A nanobody against an actinomycete NUDIX protein

This site on a NUDIX domain-containing protein from Actinomycetes asks a binder to handle several kinds of chemistry at once. An exposed loop places two prolines close to two arginines, while nearby strands and a helix mix nonpolar side chains with a histidine and an aspartate. Structures and effects on binding all came from computation, and nothing was measured.

Target sequence: MRRRIVRIATPTYTLGSVVLVMDEDRTRLLMLRQPPGRRWSLPAGLLNRREQPVEGGRRELAEETGIEADLAELVPADPCAVVHTSGRWVDNVFRLVRDPATTEITVDGHEVWDAAWHPVDDLPEMTRATAKLLAHYGLGPLAAGDPATEPPAAA

Starting nanobody: QVQLVESGGGLVQAGDSLRLSCAASGLTYSIEDMGWFRQAPGREREFVASIDDGGTTNYGTDSVKGRFAISRDNAKNTMYLQMNSLKPEDTAVYYCAALIPQPGPFIKTYWGQGTQVTVSS

Folding the sequences together gives this model.
Amino acid sequence: MRRRIVRIATPTYTLGSVVLVMDEDRTRLLMLRQPPGRRWSLPAGLLNRREQPVEGGRRELAEETGIEADLAELVPADPCAVVHTSGRWVDNVFRLVRDPATTEITVDGHEVWDAAWHPVDDLPEMTRATAKLLAHYGLGPLAAGDPATEPPAAA
Amino acid sequence: QVQLVESGGGLVQAGDSLRLSCAASGLTYSIEDMGWFRQAPGREREFVASIDDGGTTNYGTDSVKGRFAISRDNAKNTMYLQMNSLKPEDTAVYYCAALIPQPGPFIKTYWGQGTQVTVSS
């Protein structure tokens, strides 16, 4: 009896990068808004073809906020990636340390209309997708439990 | 193909009223936020008003507050801007914008082509 190899359709995922820009003490988080929405989100975007996740994170951060970073300054977060169960989507997540007092922010007014630092204990109203992402890092309204006790990769 | 179409612009005199409409078509997903922006010659585009899918409104400046009223009809995917007590300073191209969810955690802004509002003194 010949063993048959069954080709199984492999799920495909859309890839993006997200940058958590915080001060060294992690007391403030940089967030942004897209027109015409009042809800806040994070510096993020889809990867271009053949773009590495850290390169995509640097590019989106610069485009959306004007913040220029070296690739070495973008450190993988823990967890380093988040899978969104509803959409076959993976965010590669990086941290960047910046001082709110000395960091100049420039938005284009068209794709991003506002960017500001927010205290982590008083974050503004945000998109549900942003709230779900931040929960994996112990931040925001959905972080009622310790994310280390319910890691996203174990689910 | 998502399309936003503004209507209701025109030439009016100071003190008049106008009602702008923005109709959305080609939708796969529900619109979260809708809003109006305006751009006068030589100026940057500015926020006028927005409304979310639950009816919560926001207005850009004190000069617009009390004179303009935004509303939406979710069943028709149409948003309205009632503009009262118009001033020459309100002269601009008015753009409709909508936030529409995409697959994953991302949401995209769609823009209309704009409708001219001209207020003569």

Numbering runs sequentially along each chain, with no antibody scheme. Each design was made from, and compared with, the best one so far, called the parent.

Taken as a pair, the CDR1 mutations D33H/G35Q appeared to disfavor binding strongly. In the parent, D33 lay against target G37 and formed a salt bridge with target R39, while G35 only grazed target P36. Histidine removed a negative charge and glutamine added bulk, but the variant could not be placed reliably, leaving the cause open. The starting design remained the parent.

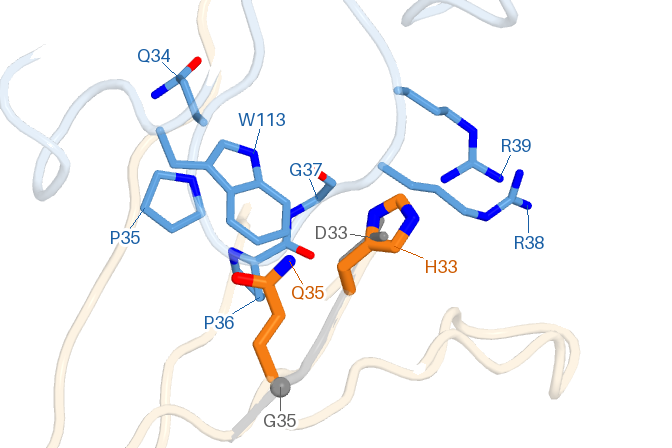
D33H/G35Q laid onto the parent's pose near target P35 to R39, with old side chains gray, new ones orange and target residues blue. Here and below, any dashes link polar atoms that lie close in one sampled model; the text follows the consensus of the predictions, so the two can differ.

Predicted binding strength for the CDR3 variant F106M was lower than for the parent. The phenylalanine had rested on target A44, G45 and W89. Methionine kept G45 and reached L46 but left the other two, and binder T56 lost touch with target R38. A flexible chain probably filled this space less well than a flat ring.

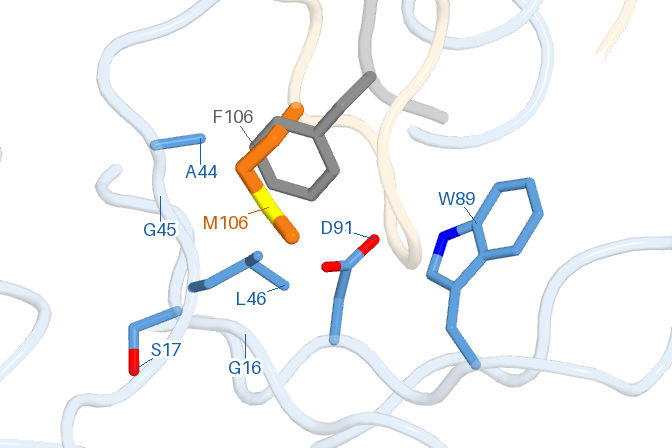
F106M beside target A44, G45, L46 and W89.

With D52Y/P105N, much of the modelled affinity was lost. D52 in CDR2 had paired with target R38 and R39, and P105 in CDR3 had sat against target W89. The mutations removed a charge at one site and put a polar amide at the other. Either could have mattered, and no dependable pose emerged to separate them.

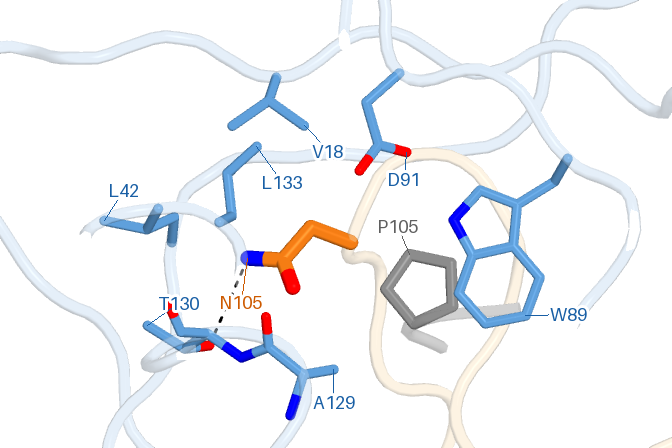
P105N with target V18, W89, D91 and L133.

F106Y/T109V, both in CDR3, made predicted binding weaker. Tyrosine added a hydroxyl to the ring that lay on target A44, G45 and W89. Valine removed the hydroxyl from T109, which had touched target P35 and hydrogen-bonded to its backbone. Losing that bond was a plausible cost, although the variant's own contacts were uncertain.

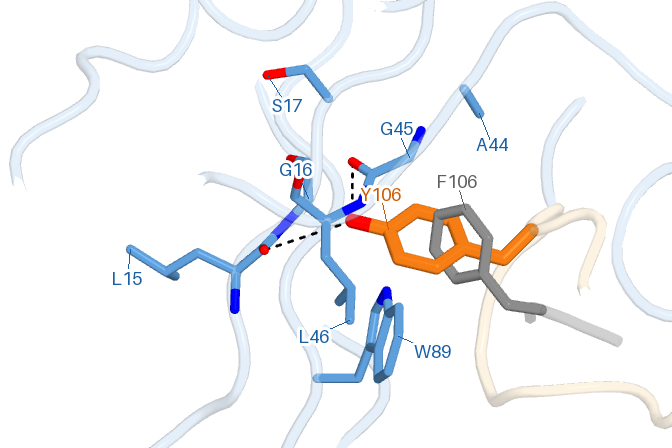
F106Y near target S17, A44, G45 and W89.

Carrying D52E/G104W, the binder plausibly bound worse in the model. Glutamate preserved the charge facing target R38 and R39 but lengthened its reach. Tryptophan replaced a CDR3 glycine that had only brushed target G87 and W89. The pose was too uncertain to show whether reach or bulk was responsible.

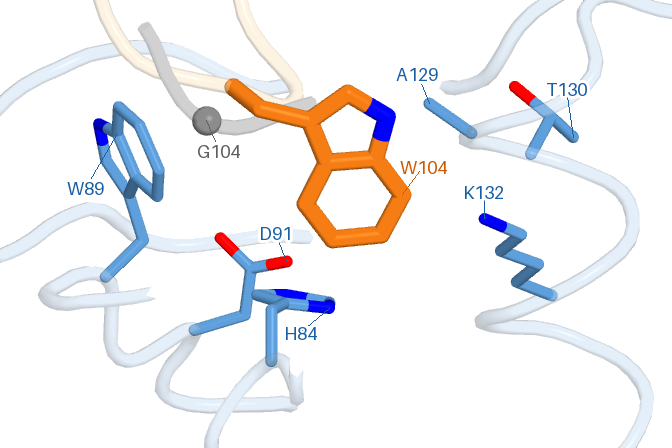
G104W among target H84, W89, D91 and A129.

The prediction placed L99F far below the parent. This CDR3 leucine had nestled against target Q34, P35 and P36, and the variant had no trustworthy pose. Since both side chains are hydrophobic, the result suggested a problem of shape, with a rigid ring too large for the space beside the prolines.

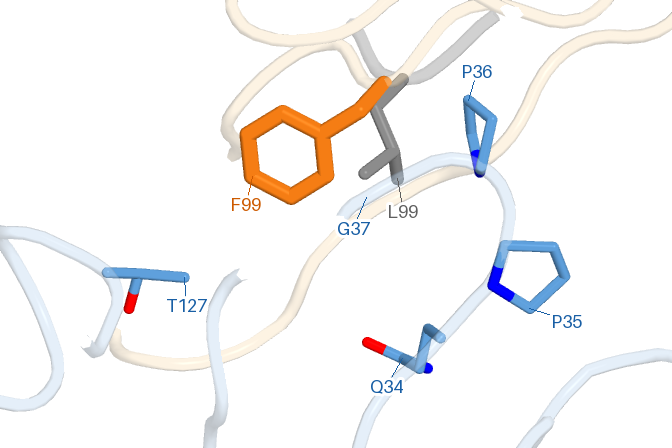
L99F next to target Q34, P35 and P36.

Together, G35W/G104Y appeared to weigh heavily against predicted binding. Both glycines had been marginal contacts, G35 with target P36 and G104 with target G87 and W89. No convincing complex formed with the two aromatic rings. A lightly touching glycine need not mark spare room, since it may permit a tight turn or close packing within the binder.

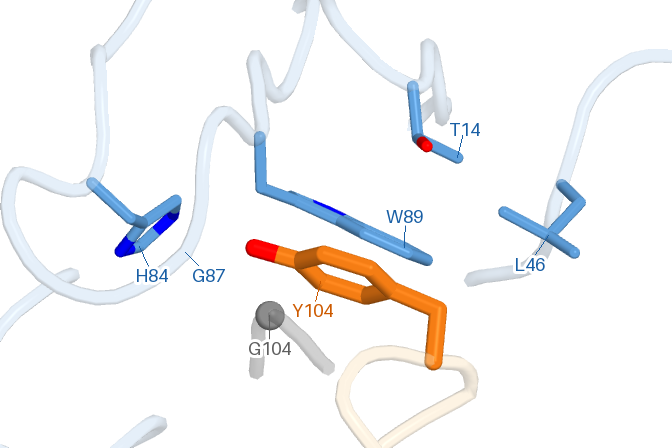
G35W/G104Y laid onto the parent's pose, with target L46, H84, G87 and W89.

Computed binding strength for D33H/P105F seemed far lower than for the parent. Histidine again replaced the acid that paired with target R39, while phenylalanine replaced the proline against target W89. D33H had now appeared in two poor designs, but always in company, and the unresolved pose did not identify a culprit.

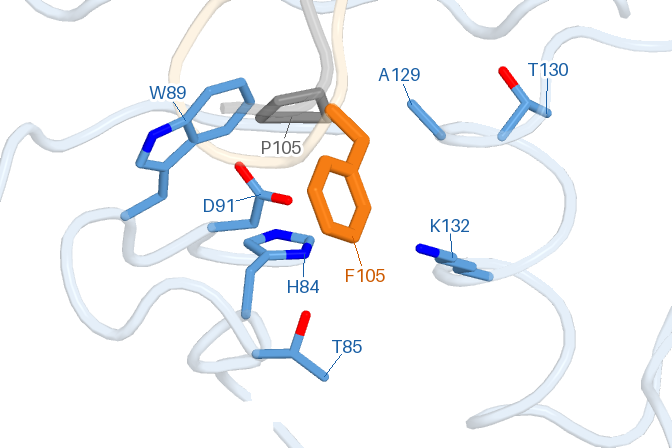
P105F with target H84, W89, D91 and A129.

As a result of A97S/F106Y in CDR3, predicted affinity was neither clearly gained nor lost. Serine touched target P36 as alanine had. Tyrosine kept target A44 and G45, exchanged W89 for G16 and L46, and hydrogen-bonded to D91 and the S17 backbone. Binder D33 also reached target P36. The new bonds may only have repaid the cost of shedding water, and the parent was kept. Tyrosine's tolerance here cast more suspicion on the earlier T109V.

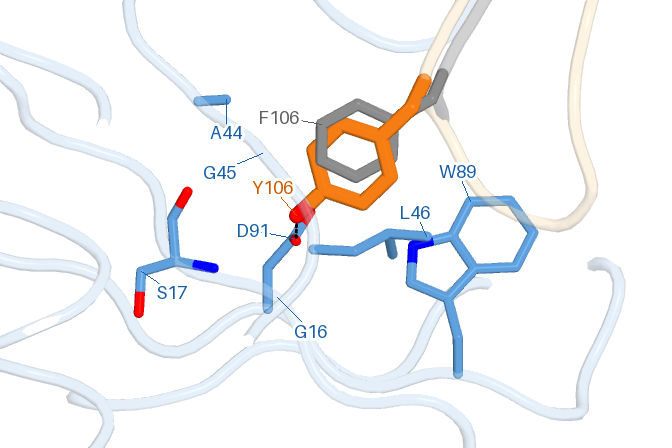
F106Y among target G16, S17, A44, G45, L46 and D91.

G35S made modelled binding much weaker. The glycine had scarcely met target P36, yet even a small side chain left the binder without a credible pose. Contacts with the target did little to explain this. Position 35 may need glycine for local packing or backbone shape, which would also fit the designs containing glutamine and tryptophan there.

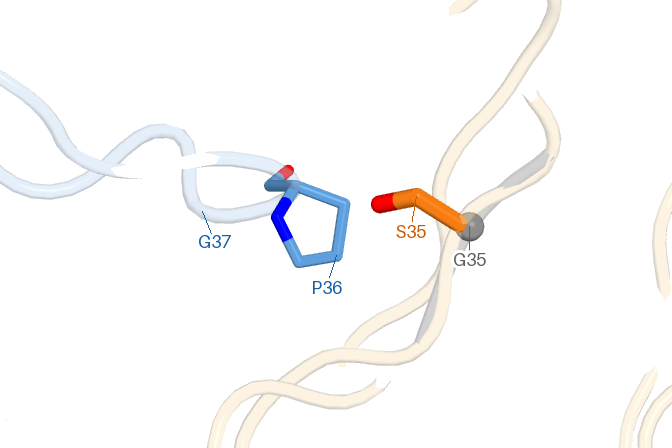
G35S laid onto the parent's pose beside target P36 and G37.

With P105Y in place, the binder was expected to bind about the same. Where proline had touched target W89, tyrosine spread across target V82, H84, D91, A129, K132 and L133, and its backbone hydrogen-bonded to D91. The position could evidently accommodate a large ring, but broader contact brought no clear advantage and the mutation was not retained.

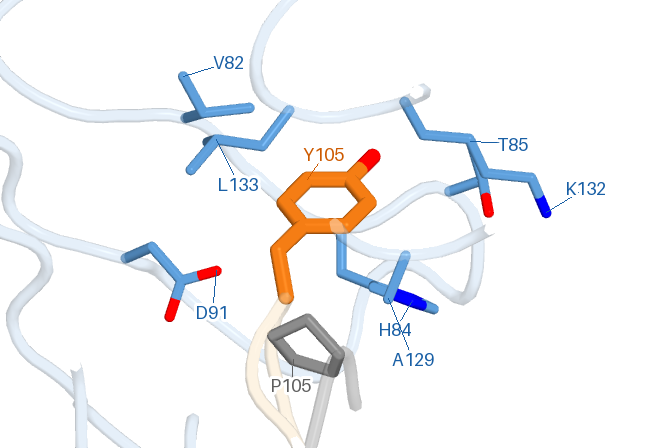
P105Y with target V82, H84, D91, A129, K132 and L133.

M34Y/D52Y fell far below the parent in predicted binding. M34 in CDR1 had made only glancing contact with target P36, and this position usually points into a nanobody's core, where tyrosine might crowd its neighbors. D52Y again removed the charge facing target R38 and R39. Without a reliable pose, both explanations remained possible.

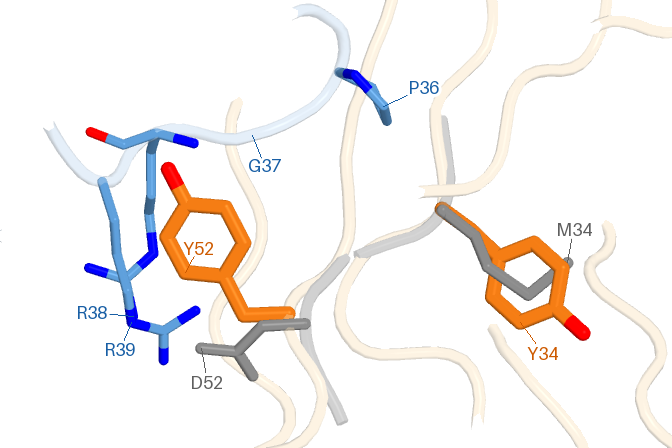
M34Y/D52Y laid onto the parent's pose near target P36 to R39.

Taken on its own, P105V appeared to favor predicted binding strongly. In place of proline's contact with target W89, valine settled among target V18, L42, A44 and L133, and its backbone hydrogen-bonded to D91. Elsewhere, binder Q102 met target W89, the P103 backbone bonded to target H84, and E32 paired with target R39, while T56 left target R38.

Replacing proline frees a backbone NH, but tyrosine had also made a backbone bond to D91 without benefit. The likelier distinction was the fit of a compact, branched side chain into a nonpolar pocket, together with the adjustment of the loop. This design became the parent.

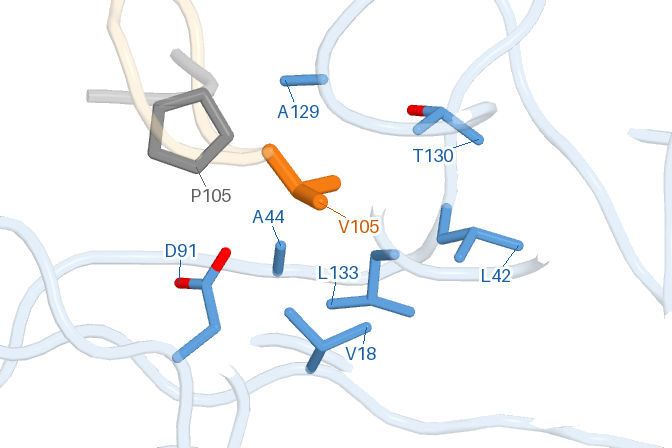
P105V among target V18, L42, A44, D91 and L133.

Binding for L99G/G104D was predicted to be weaker than for the new parent. Glycine kept only a trace of leucine's contact with target P35 and P36 and none with Q34. Aspartate pressed on target H84 and W89, which G104 had merely skimmed, but brought its charge close to target D91. Binder V105 gained target A129 while losing V18 and L42, and P103 left target G87. Lost packing and charge repulsion could both have contributed.

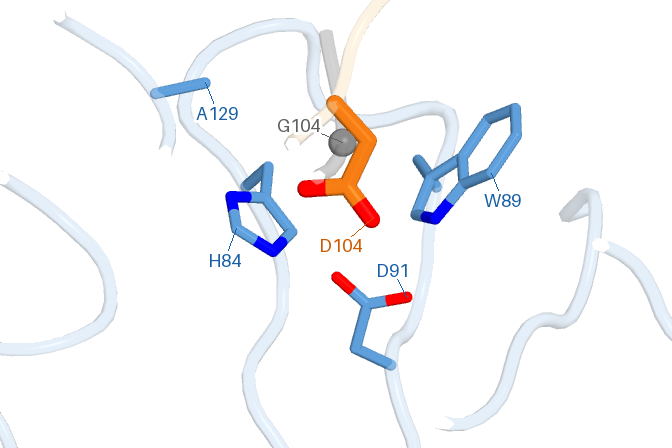
G104D beside target H84, W89, D91 and A129.

G35H/G104L brought a large loss of computed affinity. G35 had lain at the edge of target P36, and G104 lightly against target H84, W89, D91 and A129. The variant's placement was unreliable. Given the result for serine, the change at position 35 could have sufficed, so little could be concluded about leucine at 104.

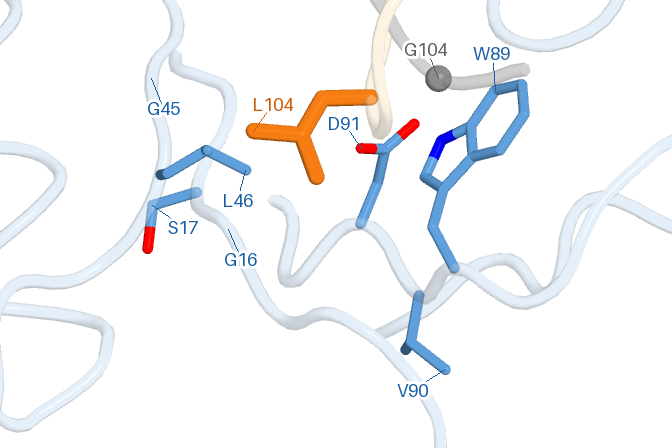
G104L near target G45, L46, W89 and D91.

D52E/F106V weakened predicted binding. Glutamate kept the salt bridge to target R39 but not to R38, while valine touched the same target A44, G45 and L46 as phenylalanine did in this parent. Binder N58 gained target R38 and V105 gained target A129, but L99 left both target prolines and P103 lost its bond to target H84. A longer acid or a smaller hydrophobic group may have shifted the fit.

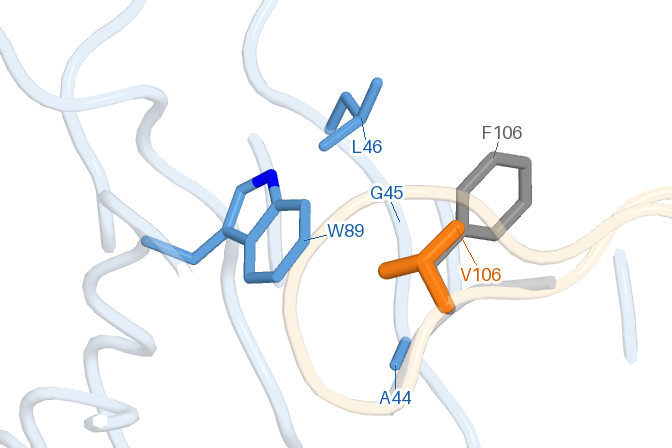
F106V with target A44, G45, L46 and W89.

With D33S/I107A, the binder plausibly bound better in the model. Serine kept aspartate's contact with target P36 but gave up G37 and the R39 salt bridge, and binder D53 now paired with R39. In CDR3, alanine preserved isoleucine's backbone hydrogen bond to target Q34. Binder N58 gained target R38 and W111 gained a hydrogen bond to target H110, while L99 left the target prolines and V105 left target L42. Smaller side chains may have eased the fit, though neither mutation could be credited separately. Both were carried forward.

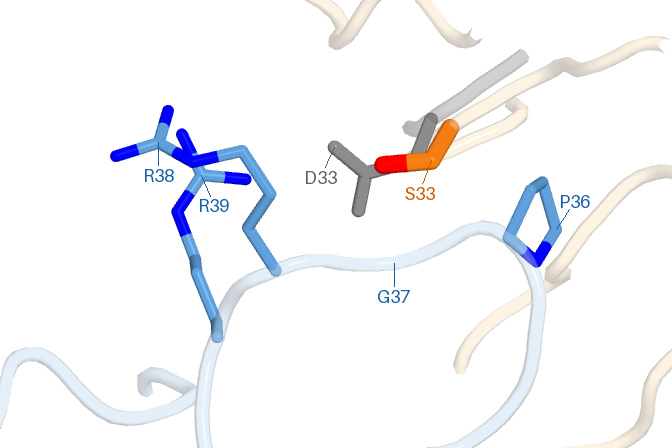
D33S beside target P36, G37, R38 and R39.

The best design overall was therefore D33S/P105V/I107A, which had a confidently modelled interface and was predicted to bind far better than the start.

Final nanobody: QVQLVESGGGLVQAGDSLRLSCAASGLTYSIESMGWFRQAPGREREFVASIDDGGTTNYGTDSVKGRFAISRDNAKNTMYLQMNSLKPEDTAVYYCAALIPQPGVFAKTYWGQGTQVTVSS

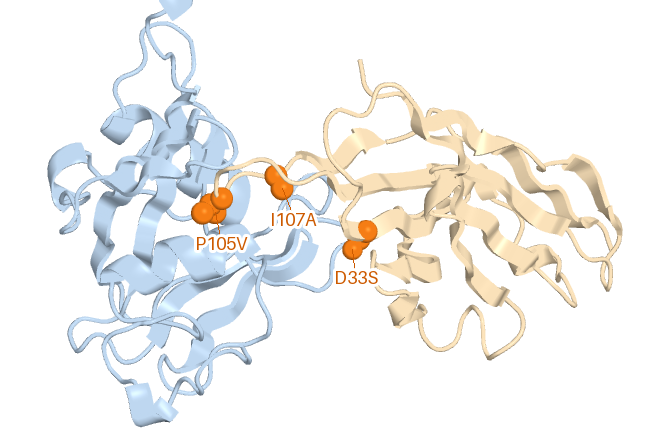
The final complex, with the target pale blue, the binder pale orange and side chains that differ from the start as orange spheres.

For this target, the predictions favored a compact hydrophobic side chain at binder position 105, with valine against target V18, A44 and L133 and its backbone bonded to D91. Next to it they favored an aromatic ring at 106, over target G45, L46 and W89. Phenylalanine served, and tyrosine was tolerated alongside A97S. Binder Q102 and P103 also covered target W89, and the P103 backbone bonded to H84.

At the target's arginines, the predictions favored acids around R39, finally binder E32, D52 and D53, with N58 against R38. Every design that replaced D52 fared worse, although none changed it alone, whereas the acid at 33 was dispensable in the company of I107A. Target P35 and P36 were enclosed by binder S33, F37, A97, T109 and W111, with T109 bonding to the P35 backbone. Binder L99 and the A107 backbone held target Q34. Framework aromatics completed the interface, F37 and F47 on target W113 and W111 on target H110.

The clearest changes to avoid were adding a side chain at binder G35 and putting phenylalanine at 99, followed by methionine at 106. On less direct evidence, the predictions favored keeping glycine at 104 and threonine at 109, and keeping acids away from target D91. Extra bulk and extra contacts were not enough by themselves to improve predicted binding.